The target is peptide deformylase from Bacillota: MAIRNLRIEGDPILRKTSRVVEELNENIINLIEDMKETMYLNEGVGLAAPQVGVLKRVVVVDVGDVDEDDEQLGKGEDIPDGAIVLINPEIIKQDGEQVGLEGCLSVPQRSGEVKRPSHIIVKAKNENFEDVEFEARNFFARAICHEIDHLNGILYIDKLENTQE

The starting design is an 83-residue minibinder: GDEEDEEEIEAFLELVRIILEEDEKDIKAVEAKIFEGDDGVVIVLSVYSSSGIELFEIFVSSEEEAKRITSEILKKEFGVRFF

Folding the sequences together gives this model.
């Protein structure tokens, strides 16, 4: 179990495209475990592998558990509690829009409004390398979009709603 | 020390809450900068809203405390979640 160092804006690794994971091996399993620990230690609700210096298409997300009264969380009851692991995630459909503040563990001390789809359908492999497909809305959708952007070298500051110079 | 920082942080947070509530501002962005000085560390918080930019300053005893406080302000006062 290991905490990994967060890579911070300015580090060129955050601008590179992450590579597809072709198999679940010991290195990927250890990476996932370390990413979960690193995310929680830093009180984050999501983390992508490039943020810990690994150019693999792996993200972890934990926006909280399902609450019937929290429609804005956007996490369906079919989604497990705790951290959700997505390997090779792909948004296969998106619609709607939402604007909200985002922060990033790799862009400390800043936050800004970003426009995202309010509904997405995600395809990925789960932590056991099994195919999954699910819907995400609102905050959950925002988190997944944010993490997928990291896999493509995109930071939320590239997408600020009120382009600040 | 930490105890003195806690009192000043709470007073600062109360001031921030009052100013933001009075204007009912639509917050567009928040940025904190940390400056190290001879007698301590200064956090300069820039709050961008539809009505303009507000600047808030707070003095703390160390850079480590400044980073902790900045994170707490963004999360607790502005509701920012980190990805």
């Amino acid at each position: 179990m290991a905490i990994r160092n967060l890579r911070i804006e300015g580090d060129p690794i955050l601008r590179k495209t992450s590579r597809v994971v072709e198999e679940l091996n010991e290195n990927i399993i250890n990476l996932i475990e370390d990413m979960k620990e690193t995310m929680y230690l830093n009180e984050g609700v999501g983390l992508a592998a490039p943020q810990v210096g690994v150019l693999k298409r792996v993200v972890v997300v934990d926006v909280g558990d399902v609450d019937e009264d929290d429609e804005q969380l956007g996490k369906g009851e079919d989604i497990p509690d705790g951290a959700i692991v997505l390997i090779n995630p792909e948004i296969i459909k998106q619609d709607g829009e939402q604007v909200g503040l985002e922060g990033c563990l790799s862009v400390p001390q800043r936050s800004g409004e970003v426009k995202r789809p309010s509904h997405i359908i995600v395809k990925a492999k789960n932590e056991n390398f099994e195919d999954v497909e699910f819907e995400a809305r609102n905050f959950f959708a925002r988190a997944i979009c944010h993490e997928i952007d990291h896999l493509n070298g995109i930071l939320y500051i590239d997408k600020l709603e009120n382009t600040q110079e | 020390g930490d105890e003195e920082d806690e009192e000043e942080i709470e007073a600062f947070l109360e001031l921030v809450r009052i100013i933001l509530e009075e204007d009912e501002k639509d917050i567009k962005a928040v940025e904190a900068k940390i400056f190290e000085g001879d007698d301590g560390v200064v956090i300069v918080l820039s709050v961008y809203s539809s009505s303009g930019i507000e600047l808030f300053e707070i003095f703390v005893s160390s850079e480590e405390e400044a980073k902790r406080i900045t994170s707490e302000i963004l999360k607790k006062e502005f509701g920012v979640r980190f990805f």

The site has two adjoining parts. The binder's first strand pairs, backbone to backbone, with target residues Gln109, Ser111 and Glu113, while its second helix lies near target Gln109, Arg110 and Glu43. The binder's tail, Arg81 to Phe83, enters a pocket lined by target Val45, Glu102 to Leu105, Phe139, Arg142, Ala143 and His146. All structures and outcomes here are model predictions, untested by experiment. Each variant is built on the current lead, initially the starting design, and compared with it.

## Variant 1: the pairing strand

According to the prediction, p.Lys28Glu, p.Glu31Ala and p.Ile34Leu together make the binder worse at holding the target. Binder Lys28 forms a salt bridge with target Glu113. Glutamate keeps the backbone hydrogen bond there and adds a bond to target Asn162, but sets two negative charges side by side. Ala31 hardly reaches target Arg110, against which Glu31 rests, while Leu34 preserves the contact with target Gln109. Charge repulsion and lost packing are both plausible costs, and the lead stands.

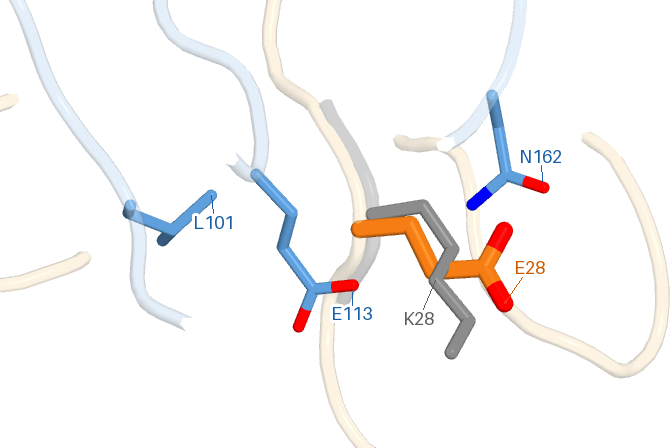
p.Lys28Glu beside target Leu101, Glu113 and Asn162, with the old side chain gray, the new one orange and target residues blue. Here and below, any dashes link polar atoms that lie close in one sampled model; a bond that most other predictions lack is treated as absent in the text.

## Variant 2: strand and loops

Once p.Ile27Pro, p.Val30Ile, p.Ala32Ser and p.Val80Arg are in the sequence, predicted affinity is far lower. No reliable bound structure emerges, so the new contacts are unknown. In the lead, binder Val30 and Ala32 pair with the target strand, and Val80 rests against target Ser111. Proline could distort the approach to the strand, or arginine could crowd the space valine occupies, but neither explanation is isolated. The lead is unchanged.

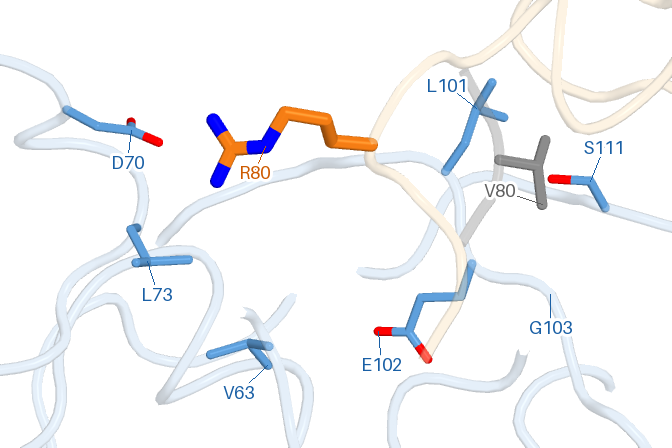
p.Val80Arg, with the variant laid onto the earlier design's pose, near target Val63, Leu101, Glu102, Gly103 and Ser111.

## Variant 3: three basic residues

As long as p.Lys28Met, p.Lys75Ala and p.Arg81His are included, the binder is expected to underperform the current lead. Met28 still touches target Glu113 but cannot form a salt bridge, and Ala75 gives up the bridge to target Glu43. His81 keeps its contact with target Phe139 while exchanging Val45 for Val66. Removing positive charge opposite these glutamates probably contributes to the loss. These mutations are dropped.

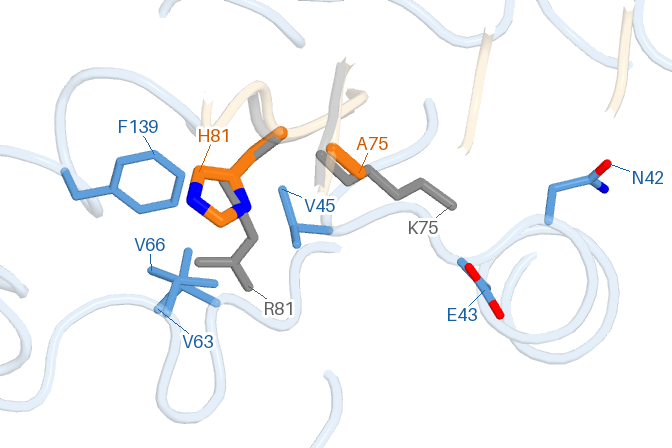
p.Arg81His and p.Lys75Ala, with target Asn42, Glu43, Val45, Val63, Val66 and Phe139.

## Variant 4: the second strand

The p.Tyr48Asn form of the binder is predicted to grip the target about as tightly as the current lead. Neither side chain makes a lasting contact with the target, which likely explains why a small amide can replace an aromatic ring. The lead keeps Tyr48.

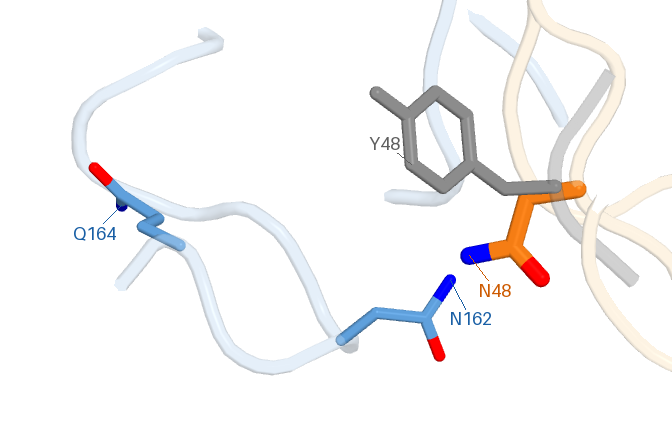
p.Tyr48Asn, with target Asn162 and Gln164.

## Variant 5: positions 26, 78 and 81

For p.Asp26Arg, p.Phe78Gln and p.Arg81Ala, the prediction flags little change in affinity. Arg26 turns a like-charge encounter with target Glu113 into a salt bridge, and Gln78 gains a hydrogen bond to target Ser111. Ala81 loses target Val45 but retains Phe139 and the backbone bond to Gly103. Meanwhile, binder Lys28 and Lys75 both lose their salt bridges, the latter bonding instead to the backbone of target Asn42. Gains and losses may cancel, and the lead stays.

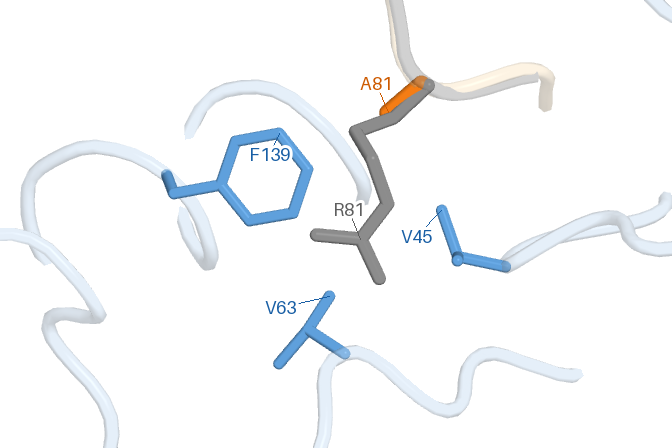
p.Arg81Ala, with target Val45, Val63 and Phe139.

## Variant 6: the terminal residue

It would seem that p.Phe83Leu leaves predicted affinity about where it was. Like phenylalanine, leucine nestles against target Glu102, Phe139, Arg142, Ala143 and His146, and bonds to the Gly103 backbone. It loses the contact with target Val45, and its backbone trades bonds to Gln51 and Leu105 for one to His146. The pocket evidently accepts a suitably shaped aliphatic group in place of a ring. The lead retains Phe83.

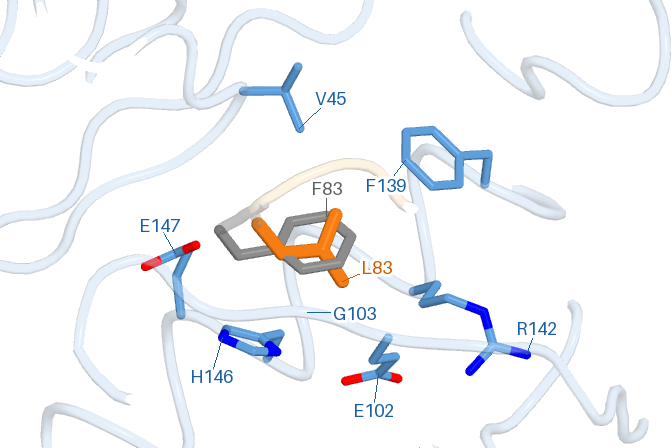
p.Phe83Leu among target Val45, Glu102, Gly103, Phe139, Arg142, His146 and Glu147.

## Variant 7: methionines in the tail

According to the prediction, p.Glu31Thr, p.Arg81Met and p.Phe83Met weaken the binder's hold. Thr31 only grazes target Arg110, whereas Met81 reproduces the contacts of Arg81 without its charge. Met83 keeps the backbone bonds but no longer reaches target Phe139 or Arg142. A slender, flexible chain may fill this pocket less well than phenylalanine or leucine, although the other mutations could share the cost. The lead stands.

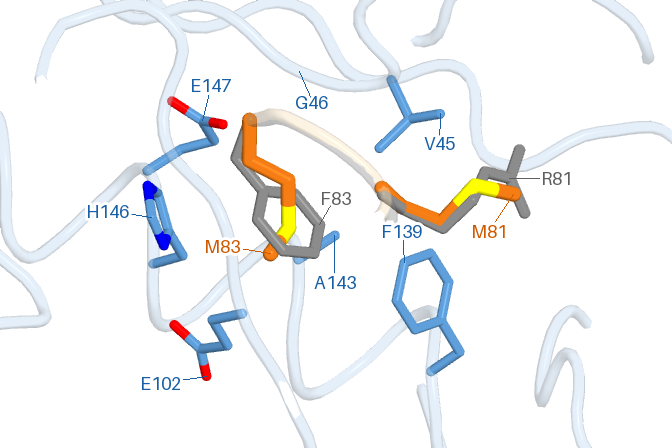
p.Phe83Met and p.Arg81Met, with target Val45, Glu102, Phe139, Ala143 and His146.

## Variant 8: four hydrophobic positions

Once p.Ile27Thr, p.Phe78Thr, p.Phe82Gln and p.Phe83Ile are present, computed affinity falls sharply. The complex cannot be modelled with confidence. In the lead, binder Ile27 and Phe78 only brush the target, while Phe82 lies against target Gly103, Cys104 and Leu105. Glutamine would put a polar group on that surface, and isoleucine would branch close to the backbone inside the pocket. Either could unsettle the tail, and the other mutations might disturb the fold. None is kept.

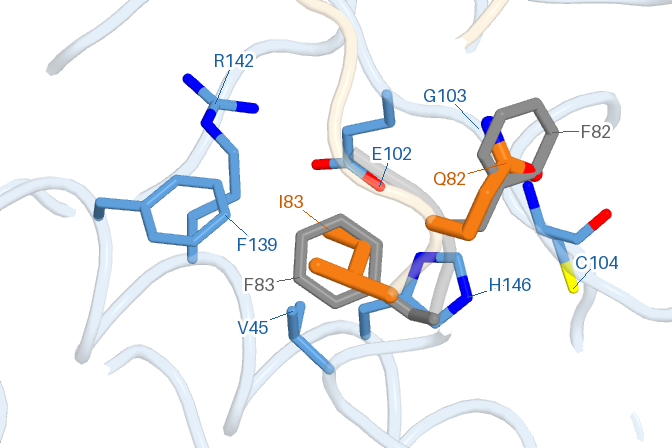
p.Phe83Ile and p.Phe82Gln, with target Val45, Gly103, Cys104, Phe139, Arg142 and His146.

## Variant 9: the second helix

With p.Ser71Lys included, the binder is expected to outbind the current lead. Ser71 has no persistent contact with the target, whereas lysine reaches across to hydrogen-bond with the backbone of target Asn42. Its long chain suits that gap, and its positive charge may also suit the neighbouring target Glu43. This lone mutation accounts for the gain, and the variant becomes the current lead.

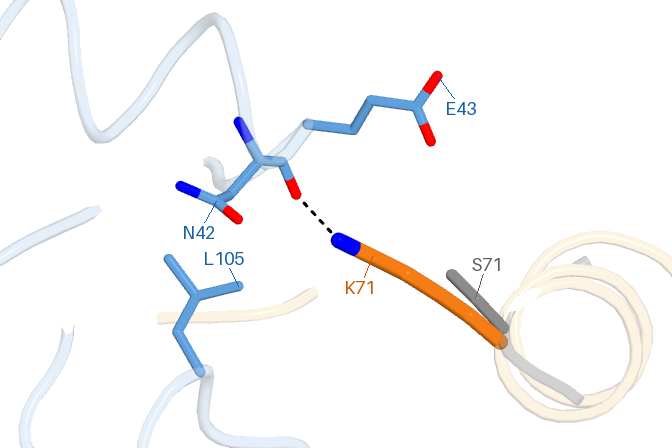
p.Ser71Lys, with target Asn42, Glu43 and Leu105.

## Variant 10: positions 31, 82 and 83

The form carrying p.Glu31Tyr, p.Phe82Met and p.Phe83Tyr is predicted to grip the target far less tightly. All three new residues keep their predecessors' partners, so the contacts do not explain the loss. Tyrosine's hydroxyl might be poorly accommodated in the pocket, or methionine might cover target Gly103 to Leu105 less well than a flat ring, but both ideas are conjecture. The lead is unchanged.

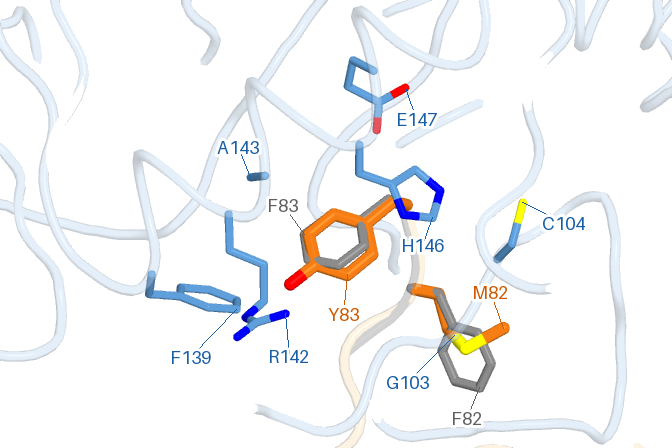
p.Phe83Tyr and p.Phe82Met, with target Gly103, Cys104, Phe139, Arg142, Ala143 and His146.

## Variant 11: positions 30, 48 and 83

For p.Val30Ile, p.Tyr48Asn and p.Phe83Leu, the prediction flags an affinity gain. Ile30 keeps the backbone bond to target Ser111 and, being slightly larger, also presses against that residue. Asn48 now touches target Gln164, and Leu83 fills the pocket much as in variant 6. Binder Asp26 also ceases to lie close to target Glu113. The mutations at 48 and 83 are each neutral on the starting design, which points toward Ile30, but it is never tested alone. All three enter the lead.

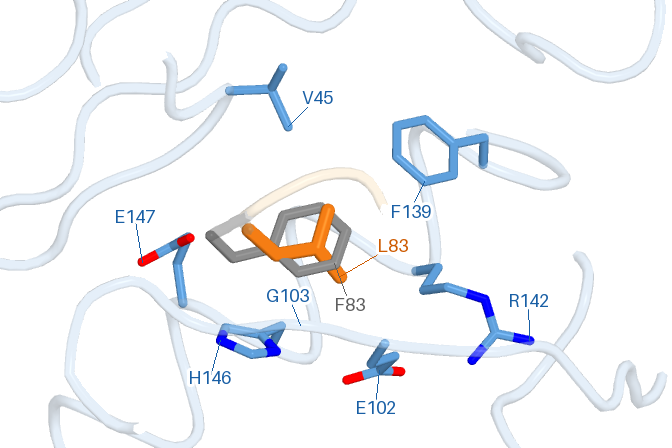
p.Phe83Leu among target Val45, Glu102, Gly103, Phe139, Arg142 and His146.

## Variant 12: around target Gln109 and Glu113

It would seem that p.Asp26Arg, p.Ala32Gly, p.Ile34Leu and p.Thr70Val leave predicted affinity higher. Where Asp26 now has no stable partner, Arg26 forms a salt bridge with target Glu113. Gly32 preserves the backbone bond to target Gln109, and Val70 rests on that residue as threonine does, with a methyl replacing the hydroxyl. Leu34 loses touch with the target, as does binder Asn48. The salt bridge is the most visible gain, though p.Asp26Arg also occurs in the neutral variant 5 and cannot take sole credit. All four are carried forward.

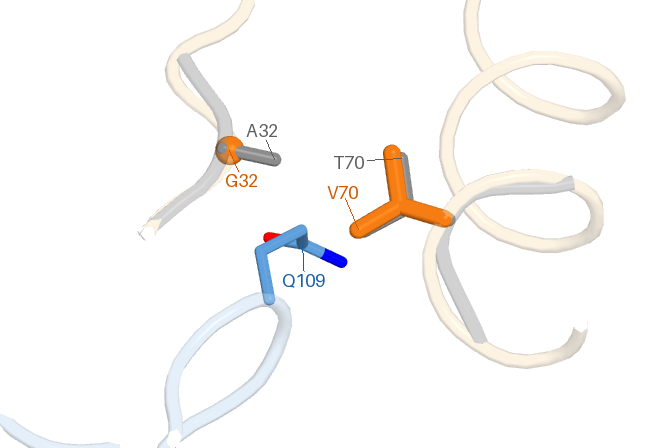
p.Ala32Gly and p.Thr70Val beside target Gln109.

## Variant 13: positions 32, 82 and 83

According to the prediction, p.Gly32Asn, p.Phe82Leu and p.Leu83Val make the binder much worse at holding the target. Asn32 adds hydrogen bonds to target Gln109, and Leu82 keeps the partners of Phe82. The shorter Val83 touches target Ala143, His146 and Glu147 but loses Glu102, Phe139 and Arg142. Binder Lys71 also loses its bond to target Asn42. An underfilled pocket is a plausible cause, and the extra hydrogen bonds do not rescue the variant. The lead stays.

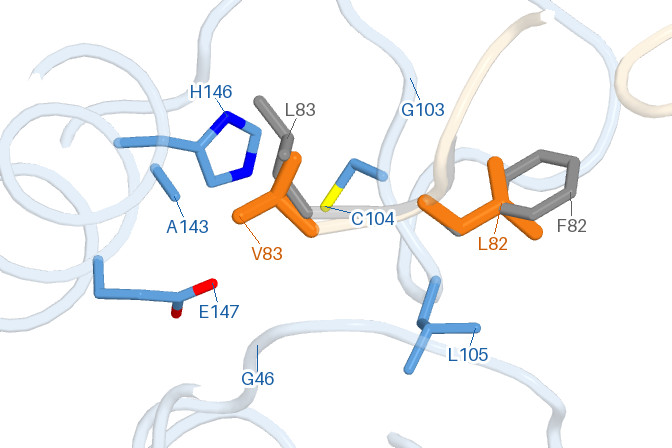
p.Leu83Val and p.Phe82Leu, with target Gly103, Leu105, Ala143, His146 and Glu147.

## Variant 14: charges across the binder

Once p.Ala29Glu, p.Glu57Leu, p.Arg68Lys and p.Arg81Lys are in the sequence, predicted affinity is essentially unchanged. Glu29 gains a salt bridge with target Arg110 and a hydrogen bond to Asn162. Lys81 keeps target Phe139 and bonds to the Gly103 backbone, but loses Val45 and Val63. Binder positions 57 and 68 stay clear of the target. The new polar contacts may merely offset the losses, and the lead is retained.

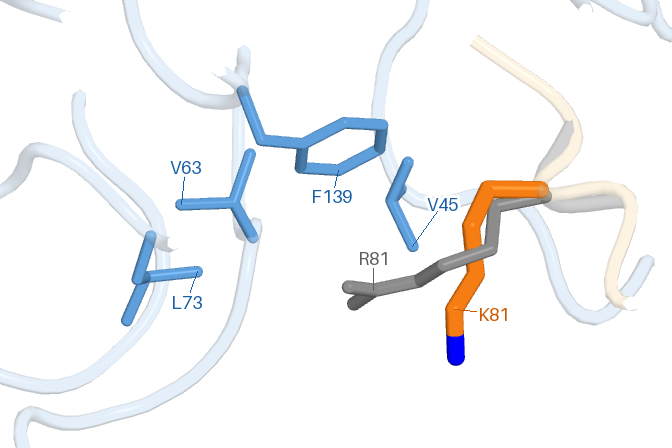
p.Arg81Lys, with target Val45, Val63, Leu73 and Phe139.

## Variant 15: positions 23, 28 and 48

As long as p.Asp23Ser, p.Lys28Arg and p.Asn48Thr are included, the binder is expected to track the current lead closely. Arg28 preserves lysine's charge, backbone bond and packing against target Glu113, while binder positions 23 and 48 have no firm contact before or after. Such a conservative exchange fits the neutral outcome, and the lead stands.

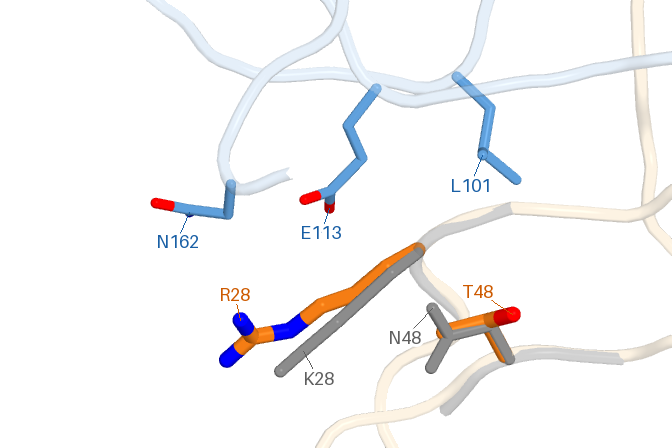
p.Lys28Arg and p.Asn48Thr, with target Leu101, Glu113 and Asn162.

## What the target favors

The best design is variant 12, which carries p.Asp26Arg, p.Val30Ile, p.Ala32Gly, p.Ile34Leu, p.Tyr48Asn, p.Thr70Val, p.Ser71Lys and p.Phe83Leu. Its interface is modelled with confidence, and it is predicted to bind far better than the starting design.

Its sequence is: GDEEDEEEIEAFLELVRIILEEDEKRIKAIEGKLFEGDDGVVIVLSVNSSSGIELFEIFVSSEEEAKRIVKEILKKEFGVRFL

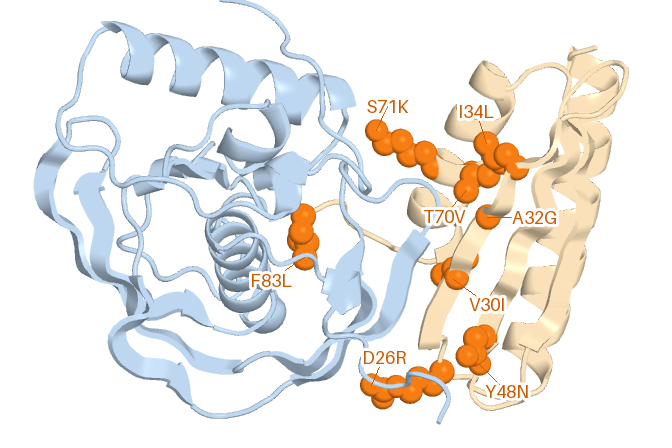
The final complex, with the target pale blue, the binder pale orange and side chains that differ from the start as orange spheres.

The predictions favor a binder whose positions 28, 30 and 32 pair through their backbones with target Glu113, Ser111 and Gln109, and whose tail fills the pocket. Position 83 suits leucine or phenylalanine, and position 82 is best left as phenylalanine. Methionine, isoleucine, tyrosine and valine at 83 occur only in variants predicted to be weaker, as does every replacement at 82, though always alongside other mutations. Position 81 is more forgiving, accepting alanine or lysine in neutral combinations.

Around these anchors, the predictions favor positive side chains at binder positions 26 and 28, facing target Glu113, and at 71 and 75, facing target Asn42 and Glu43. Lys71 is the one gain shown in isolation. Binder Glu31 and Leu74 against target Arg110, and Val70 and Val80 beside the target strand, are worth keeping, while position 48 varies readily. The changes to avoid are those that bring negative charge to target Glu113, strip the basic residues facing the target's glutamates, or loosen the tail's fit in the pocket.